User: The target is a DUF427 domain-containing protein from Hyphomicrobiales.

Target sequence: MPHKEHPISFSVNSGLVTVRLGDLLLARSSRAVIVSEAGRPDVIYIPRHNVRMAHMQRSDKITTCPHKGAASYYSLMRDKTFVPDIAWSYENPYPAISRIAHCLSFDPKKVEIEMSDLPSGDADSEALKPGP

Starting nanobody, numbered sequentially: QVQLVESGGGLVQAGGSLRLSCAASGRTSNILRMGWFRQAPGKERESVAAIYSYSGGTHYADSVKGRFTISRDNSKNTVYLQMNSLKPEDTAVYYCAAIRRYGEFTEETVKYWGQGTQVTVSS

Here is the predicted structure of the unmutated complex.
Amino acid sequence: MPHKEHPISFSVNSGLVTVRLGDLLLARSSRAVIVSEAGRPDVIYIPRHNVRMAHMQRSDKITTCPHKGAASYYSLMRDKTFVPDIAWSYENPYPAISRIAHCLSFDPKKVEIEMSDLPSGDADSEALKPGP
Amino acid sequence: QVQLVESGGGLVQAGGSLRLSCAASGRTSNILRMGWFRQAPGKERESVAAIYSYSGGTHYADSVKGRFTISRDNSKNTVYLQMNSLKPEDTAVYYCAAIRRYGEFTEETVKYWGQGTQVTVSS
Repeated sequence: MPHKEHPISFSVNSGLVTVRLGDLLLARSSRAVIVSEAGRPDVIYIPRHNVRMAHMQRSDKITTCPHKGAASYYSLMRDKTFVPDIAWSYENPYPAISRIAHCLSFDPKKVEIEMSDLPSGDADSEALKPGP
Repeated sequence: QVQLVESGGGLVQAGGSLRLSCAASGRTSNILRMGWFRQAPGKERESVAAIYSYSGGTHYADSVKGRFTISRDNSKNTVYLQMNSLKPEDTAVYYCAAIRRYGEFTEETVKYWGQGTQVTVSS
């Protein structure tokens, strides 16, 4: 099985993750998951509920990872803005990575992904959502 | 709210070795990558090596690949640069750097800089 020879671990980010394209906020989450695979960049996955899915369109692109399964891709489509394959998701992952089944990860070459502290003075926020 | 403190610089003869350390303190859980830049006299600052905080994945500039090794002690929030087979062209001020943005390890993405430590390689 893929996980036996290729360990994948998960860490919960204790702060805030934002994803932006210029002035456009695409995602904002205090519950992002960091996926770690030895020898690879850290990959940030954001719960789907924290992503502005209304502007996302499923694309024809599919890639396959021997350790995670098939990844579906999403493009940004909003007014005059189109960014192909800006994000991906493992919607039917192998059981070992089921933790990210409802999450998206964004292409860091196409967006700005930043980690920061939670705003001071705010109590627990059950679901952080992008603004309108 | 993150401080980076370098140590380990100095004078060394060509062919020698030196180990730099960078201790991070403060709110370090939001640091995605750490690494090293260097700036030689009269030159632009360039990235040397970088390491991801969680996976430990590394990247090196071509000019140092095979001679330098970056590593991290997770328990101490400390990153090391082991520099072997040093050459006079490695002479520079070495800066520890940290980023909170996912992306390339470049001057534009660096959020926190150390003060720099001089490395001088004599022939």

Reply: All structures and binding effects here are computed predictions, not measurements.

User: What happens with S29R in CDR1, plus Y54R and S55R in CDR2?

Reply: This mutant is a predicted loss, so the starting design stays the reference. Originally, Ser29 hydrogen-bonds to target Ser14, Tyr54 lies against target Ser11, Ile34 and Asp42, and Ser55 hydrogen-bonds to target Asp42 and the Arg40 backbone. The mutant cannot be placed reliably, so its contacts are unknown and no single arginine can be blamed.

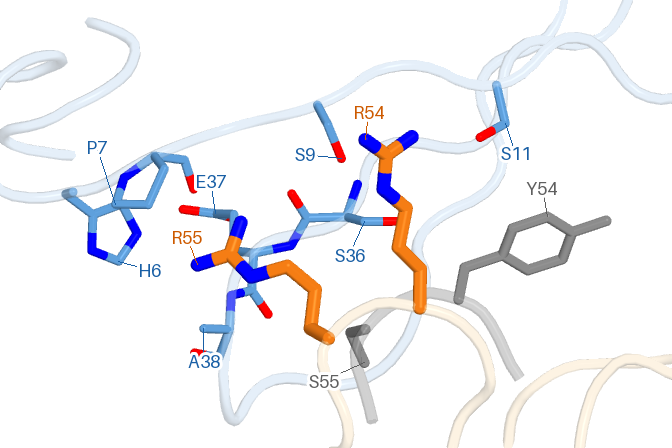
Y54R and S55R laid onto the earlier pose near target Ser11, Ser36 and Glu37, with old side chains gray, new ones orange and target residues blue. In every panel, a dashed line is a polar contact in that particular model; only those that persist from model to model count as bonds in the text.

User: How about R27K in CDR1?

Reply: Predicted binding is essentially unchanged, and the reference keeps Arg27. The arginine forms a salt bridge with target Asp117, which the shorter lysine only grazes. That bridge therefore seems to contribute little.

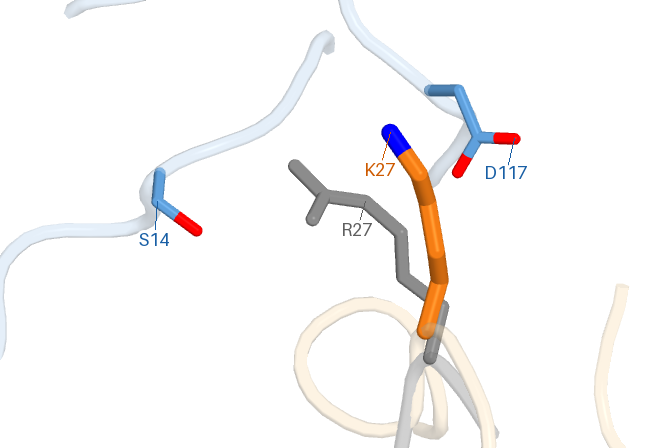
R27K with target Ser14 and Asp117.

User: What about N30T in CDR1, with Y54F and G57H in CDR2?

Reply: Together they are predicted to boost binding, and this mutant becomes the reference. Thr30 gives up the asparagine's hydrogen bonds to target Ser116 and Asp117 and rests against Met115 and Ser116. Phe54 keeps the tyrosine's contacts, suggesting the hydroxyl is dispensable. Where Gly57 hardly reached the target, His57 lies along its Gly39, Arg40 and Pro41. The added packing may outweigh the lost hydrogen bonds, though the edits cannot be credited separately.

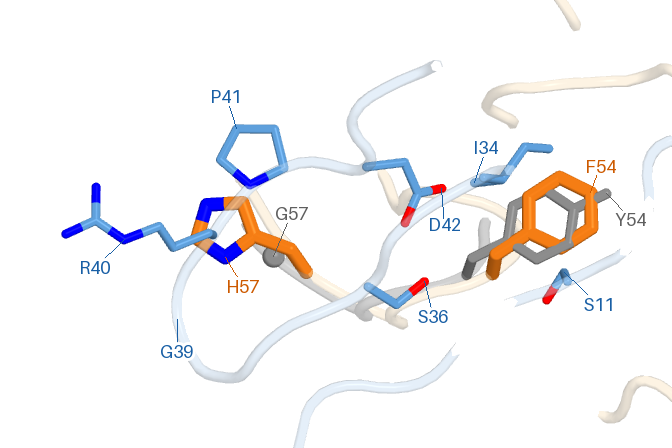
Y54F and G57H with target Ser11, Ile34 and the Gly39 to Asp42 loop.

User: And Y102L in CDR3?

Reply: That is a large predicted gain, and Leu102 joins the reference. Tyr102 touched target Asp42, Pro108 and Ile113 and hydrogen-bonded to the Asp42 backbone. Leucine keeps the backbone-to-backbone hydrogen bond with Ile113 and nestles against both Ile44 and Ile113. A branched aliphatic side chain probably fits these two strand isoleucines better than a long, polar-tipped ring.

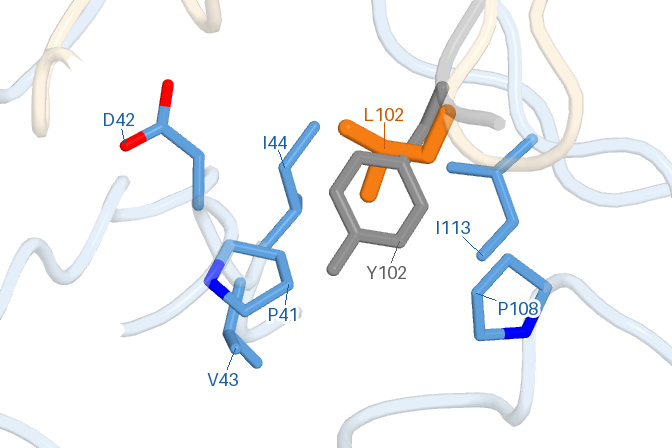
Y102L with target Asp42, Ile44, Pro108 and Ile113.

User: What do M34V in CDR1, H57A in CDR2 and R100N in CDR3 do?

Reply: They are expected neither to help nor to hurt, so the reference stands. Binder position 34 has no stable target contact either way. Ala57 still touches target Gly39 and Arg40 but loses Pro41. Asn100 keeps the backbone pairing with target Met115 and replaces the arginine's packing there with another hydrogen bond. Small effects could be cancelling.

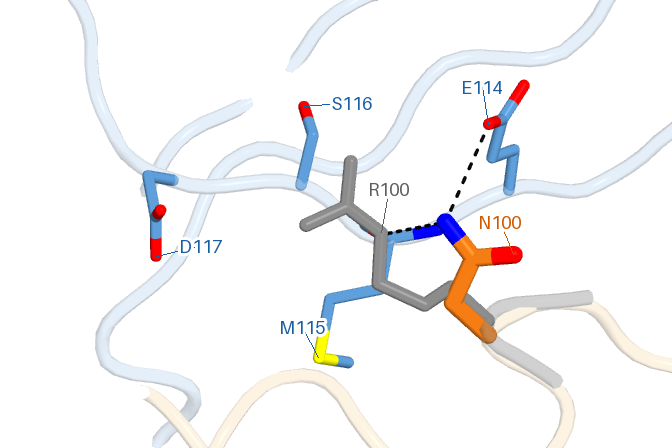
R100N with target Glu114 through Asp117.

User: What does R100N do alone?

Reply: It is predicted to be neutral, and the reference keeps Arg100. The asparagine hydrogen-bonds to target Glu114 and adds a bond to the Met115 backbone, while binder Leu32 loses touch with target Ile44. Both residues preserve the backbone pairing with Met115, which may matter more than the side chain's charge.

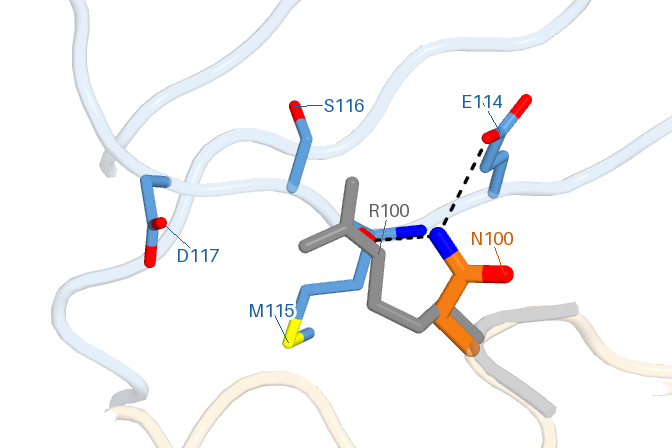
R100N alone, beside target Glu114 and Met115.

User: Suppose R100N comes with S53G in CDR2 and E104P in CDR3?

Reply: Predicted binding stays level, and none of these is kept. Gly53 makes a backbone hydrogen bond to target Asp42, which the serine only brushed. Asn100 again bonds to the target's Met115 backbone, and position 104 has no lasting contact as glutamate or proline. The extra hydrogen bonds bring no evident benefit.

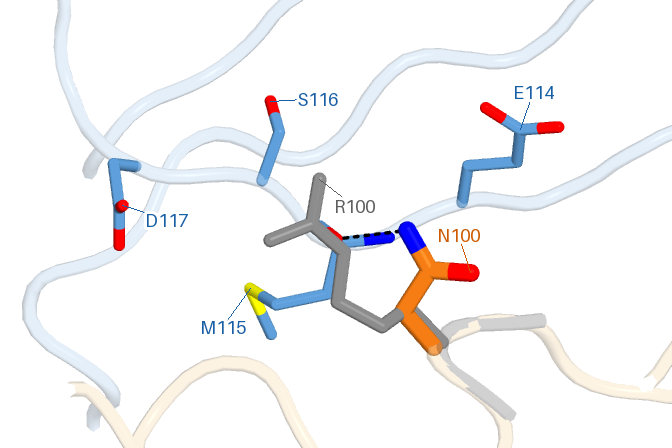
R100N in this mutant, with target Glu114, Met115 and Ser116.

User: And I99S, R100N and E107L, all in CDR3?

Reply: This combination is expected to help, and it becomes the reference. Asn100 bonds to target Glu114 and Met115 as it did alone, and binder Thr30 again reaches target Asp117. Positions 99 and 107 make no steady target contact before or after, so contacts do not explain the gain. Since R100N alone was neutral, one or both of the other edits probably contribute, perhaps by shaping the loop.

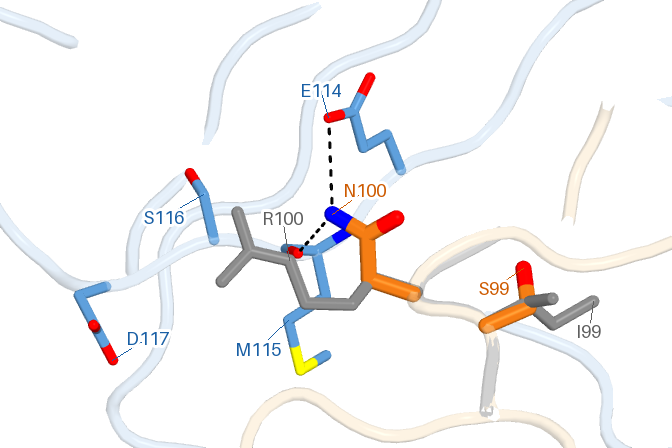
I99S and R100N with target Glu114 through Asp117.

User: How do R27Q and T30V in CDR1 fare with F54R in CDR2?

Reply: They make little predicted difference, leaving the reference as it is. Gln27 trades the salt bridge to target Asp117 for a hydrogen bond, and Val30 covers the same residues as the similarly shaped threonine. Arg54 loses target Ser11 but retains Ile34 and the backbone bond to Asp42. Its long aliphatic stem may partly stand in for the ring.

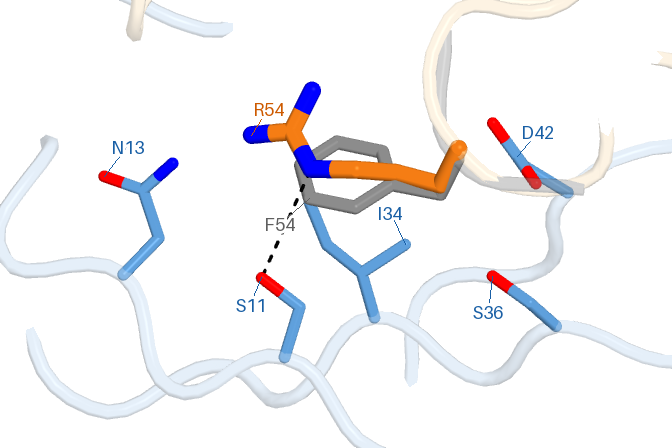
F54R with target Ser11, Ile34 and Asp42.

User: What about Y52E in CDR2, with R101K and L102W in CDR3?

Reply: They are predicted to diminish binding sharply, so the reference holds. Tyr52 lay against target Pro41 and Asp42, whereas Glu52 puts a negative charge beside that aspartate, and binder residues 53 and 54 lose their backbone bonds to it. Lys101 preserves the salt bridge to target Glu112. Trp102 touches more than leucine did, adding target Val17, Ile34 and Met115. Charge repulsion is a plausible cause, though the bulky tryptophan could also displace the binder.

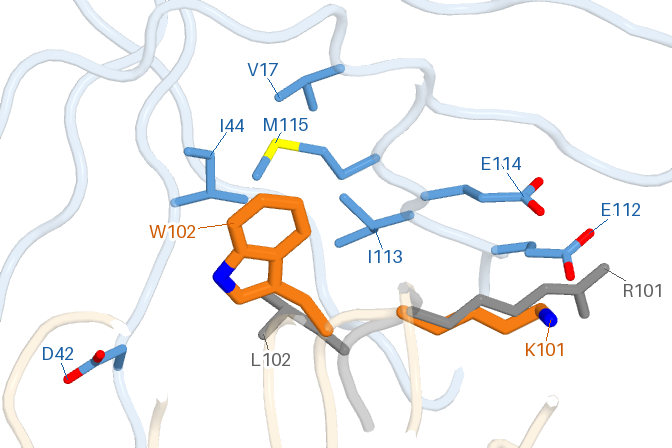
R101K and L102W with target Val17, Ile44, Glu112, Ile113 and Met115.

User: And S53N and F54Q in CDR2, with R101P in CDR3?

Reply: The result is a large predicted loss, and the edits are dropped. In the reference, Ser53 and Phe54 make backbone bonds to target Asp42, and Arg101 pairs with target Glu112. No dependable pose emerges for the mutant, so any cause is speculative. Proline might distort the backbone between binder residues 100 and 102, both of which pair with the target strand.

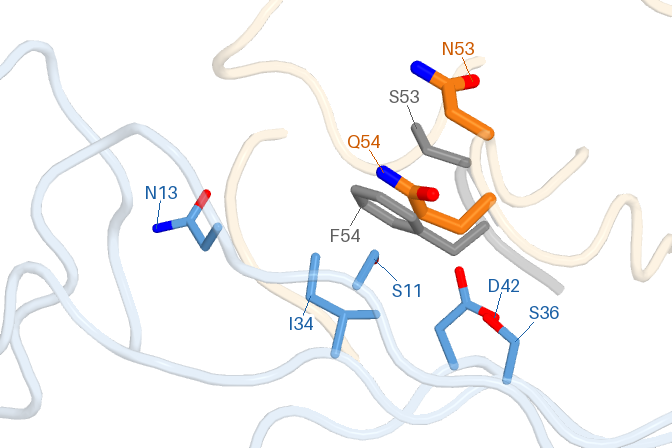
S53N and F54Q with target Ser11, Ile34 and Asp42.

User: What comes of T30N in CDR1, with L102V and G103A in CDR3?

Reply: These are expected to hurt, and the reference is unchanged. Asn30 regains its hydrogen bond to target Asp117. Val102 still touches target Ile44 and Ile113 and adds Pro108, while Ala103 loses the glycine's faint contact with Pro108. The contacts offer no clear explanation, though valine may fill the site less well or the loop may need glycine's flexibility.

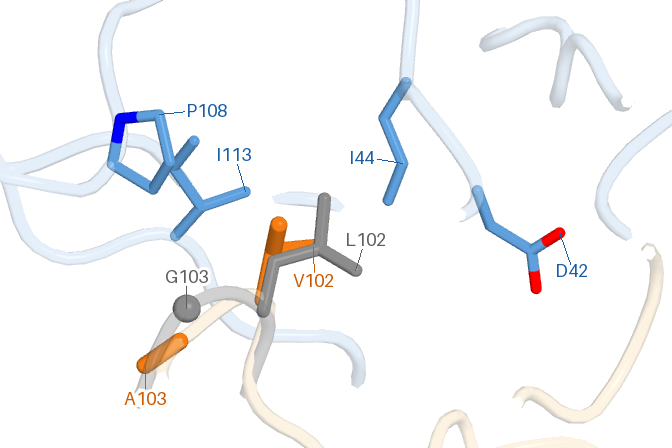
L102V and G103A with target Ile44, Pro108 and Ile113.

User: How about R101H in CDR3?

Reply: Binding is predicted to hold steady, and Arg101 stays. Histidine loses the salt bridge to target Glu112 but still leans on Glu114, so this charge pair appears dispensable.

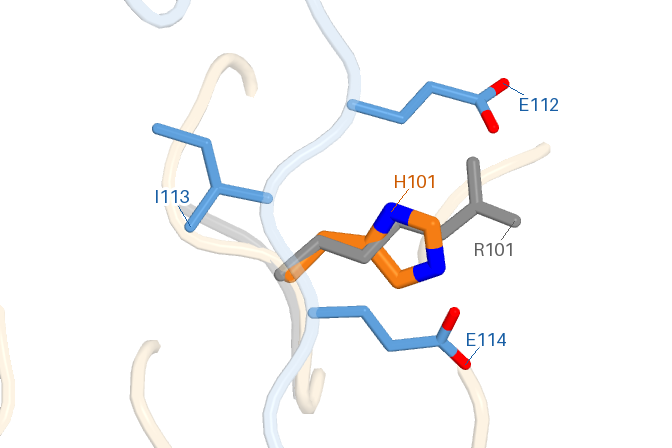
R101H with target Glu112, Ile113 and Glu114.

User: What happens with L32M in CDR1, plus Y52H and F54P in CDR2?

Reply: This mutant is expected to hurt badly and does not replace the reference. Met32 touches target Met115 just as leucine did. His52 keeps target Pro41 but loses Asp42. Pro54 loses target Ser11 and, lacking a backbone NH, cannot donate a hydrogen bond to Asp42. Binder Ser53 also loses its bond to Asp42, and Ser55 its bond to target Arg40, suggesting a disturbance across CDR2.

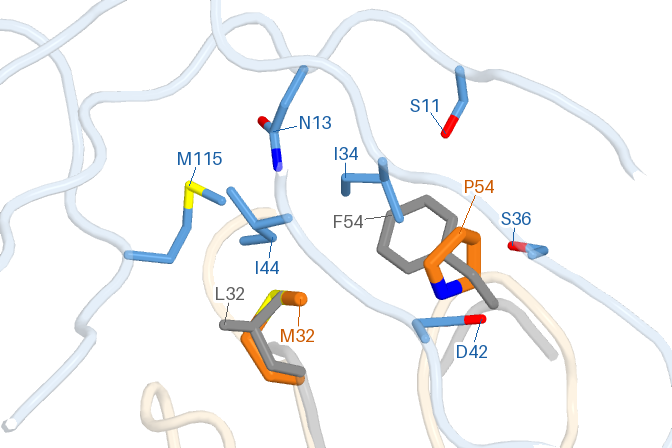
L32M and F54P with target Ser11, Ile34, Asp42 and Met115.

User: And Y52R, S55A and H57F in CDR2?

Reply: A steep loss is predicted, so the reference remains. Arg52 scarcely reaches target Pro41 and forms no salt bridge with Asp42. Ala55 keeps its backbone bond to Asp42 but, without a hydroxyl, loses the other bond to it and the one to target Arg40. Phe57 touches only Pro41, giving up the histidine's contacts with target Gly39 and Arg40. The grip on this loop seems to loosen at several points.

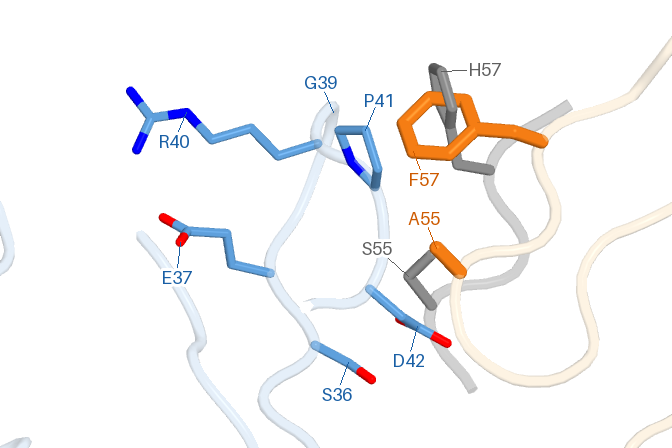
S55A and H57F with target Ser36 and Gly39 through Asp42.

User: Which design is best overall?

Reply: It is the reference carrying N30T, Y54F, G57H, I99S, R100N, Y102L and E107L, a large predicted gain over the start, with a confidently modelled interface.

Its sequence is: QVQLVESGGGLVQAGGSLRLSCAASGRTSTILRMGWFRQAPGKERESVAAIYSFSGHTHYADSVKGRFTISRDNSKNTVYLQMNSLKPEDTAVYYCAASNRLGEFTLETVKYWGQGTQVTVSS

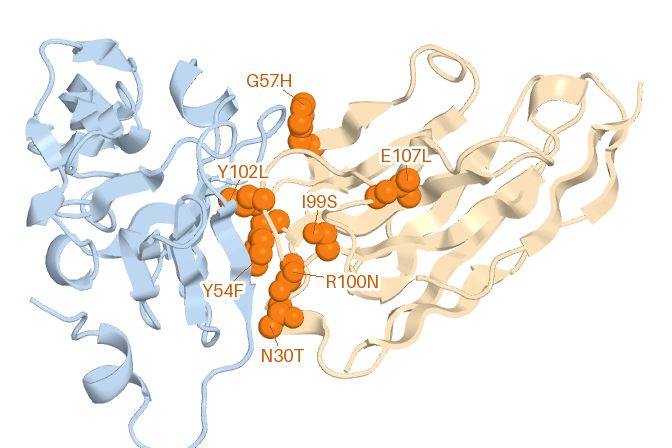
The whole final complex, with the target pale blue, the binder pale orange and side chains that differ from the start as orange spheres.

User: What does this target want from a binder?

Reply: The predictions favor two anchors. In CDR3, the backbones of residues 100 and 102 pair with target Met115 and Ile113, and a medium-sized aliphatic side chain at 102 sits against target Ile44 and Ile113. Leucine there is the only edit with a predicted gain on its own.

In CDR2, the predictions favor backbone hydrogen bonds from residues 53 to 55 to target Asp42, with Tyr52 against target Pro41 and a small hydroxyl side chain at 55. Position 54 suits phenylalanine against target Ile34 but can tolerate arginine, and His57 covers the target's Gly39 to Pro41. In CDR1, threonine or valine at 30 fits against target Met115 and Ser116. The salt bridges from binder positions 27 and 101 look optional.

The predictions argue against a negative charge beside target Asp42, proline at 54 or 101, replacing Tyr52 or Ser55, and going larger or smaller than leucine at 102. Apart from the comparison of leucine with tyrosine, these cautions come from combined edits and remain inferences.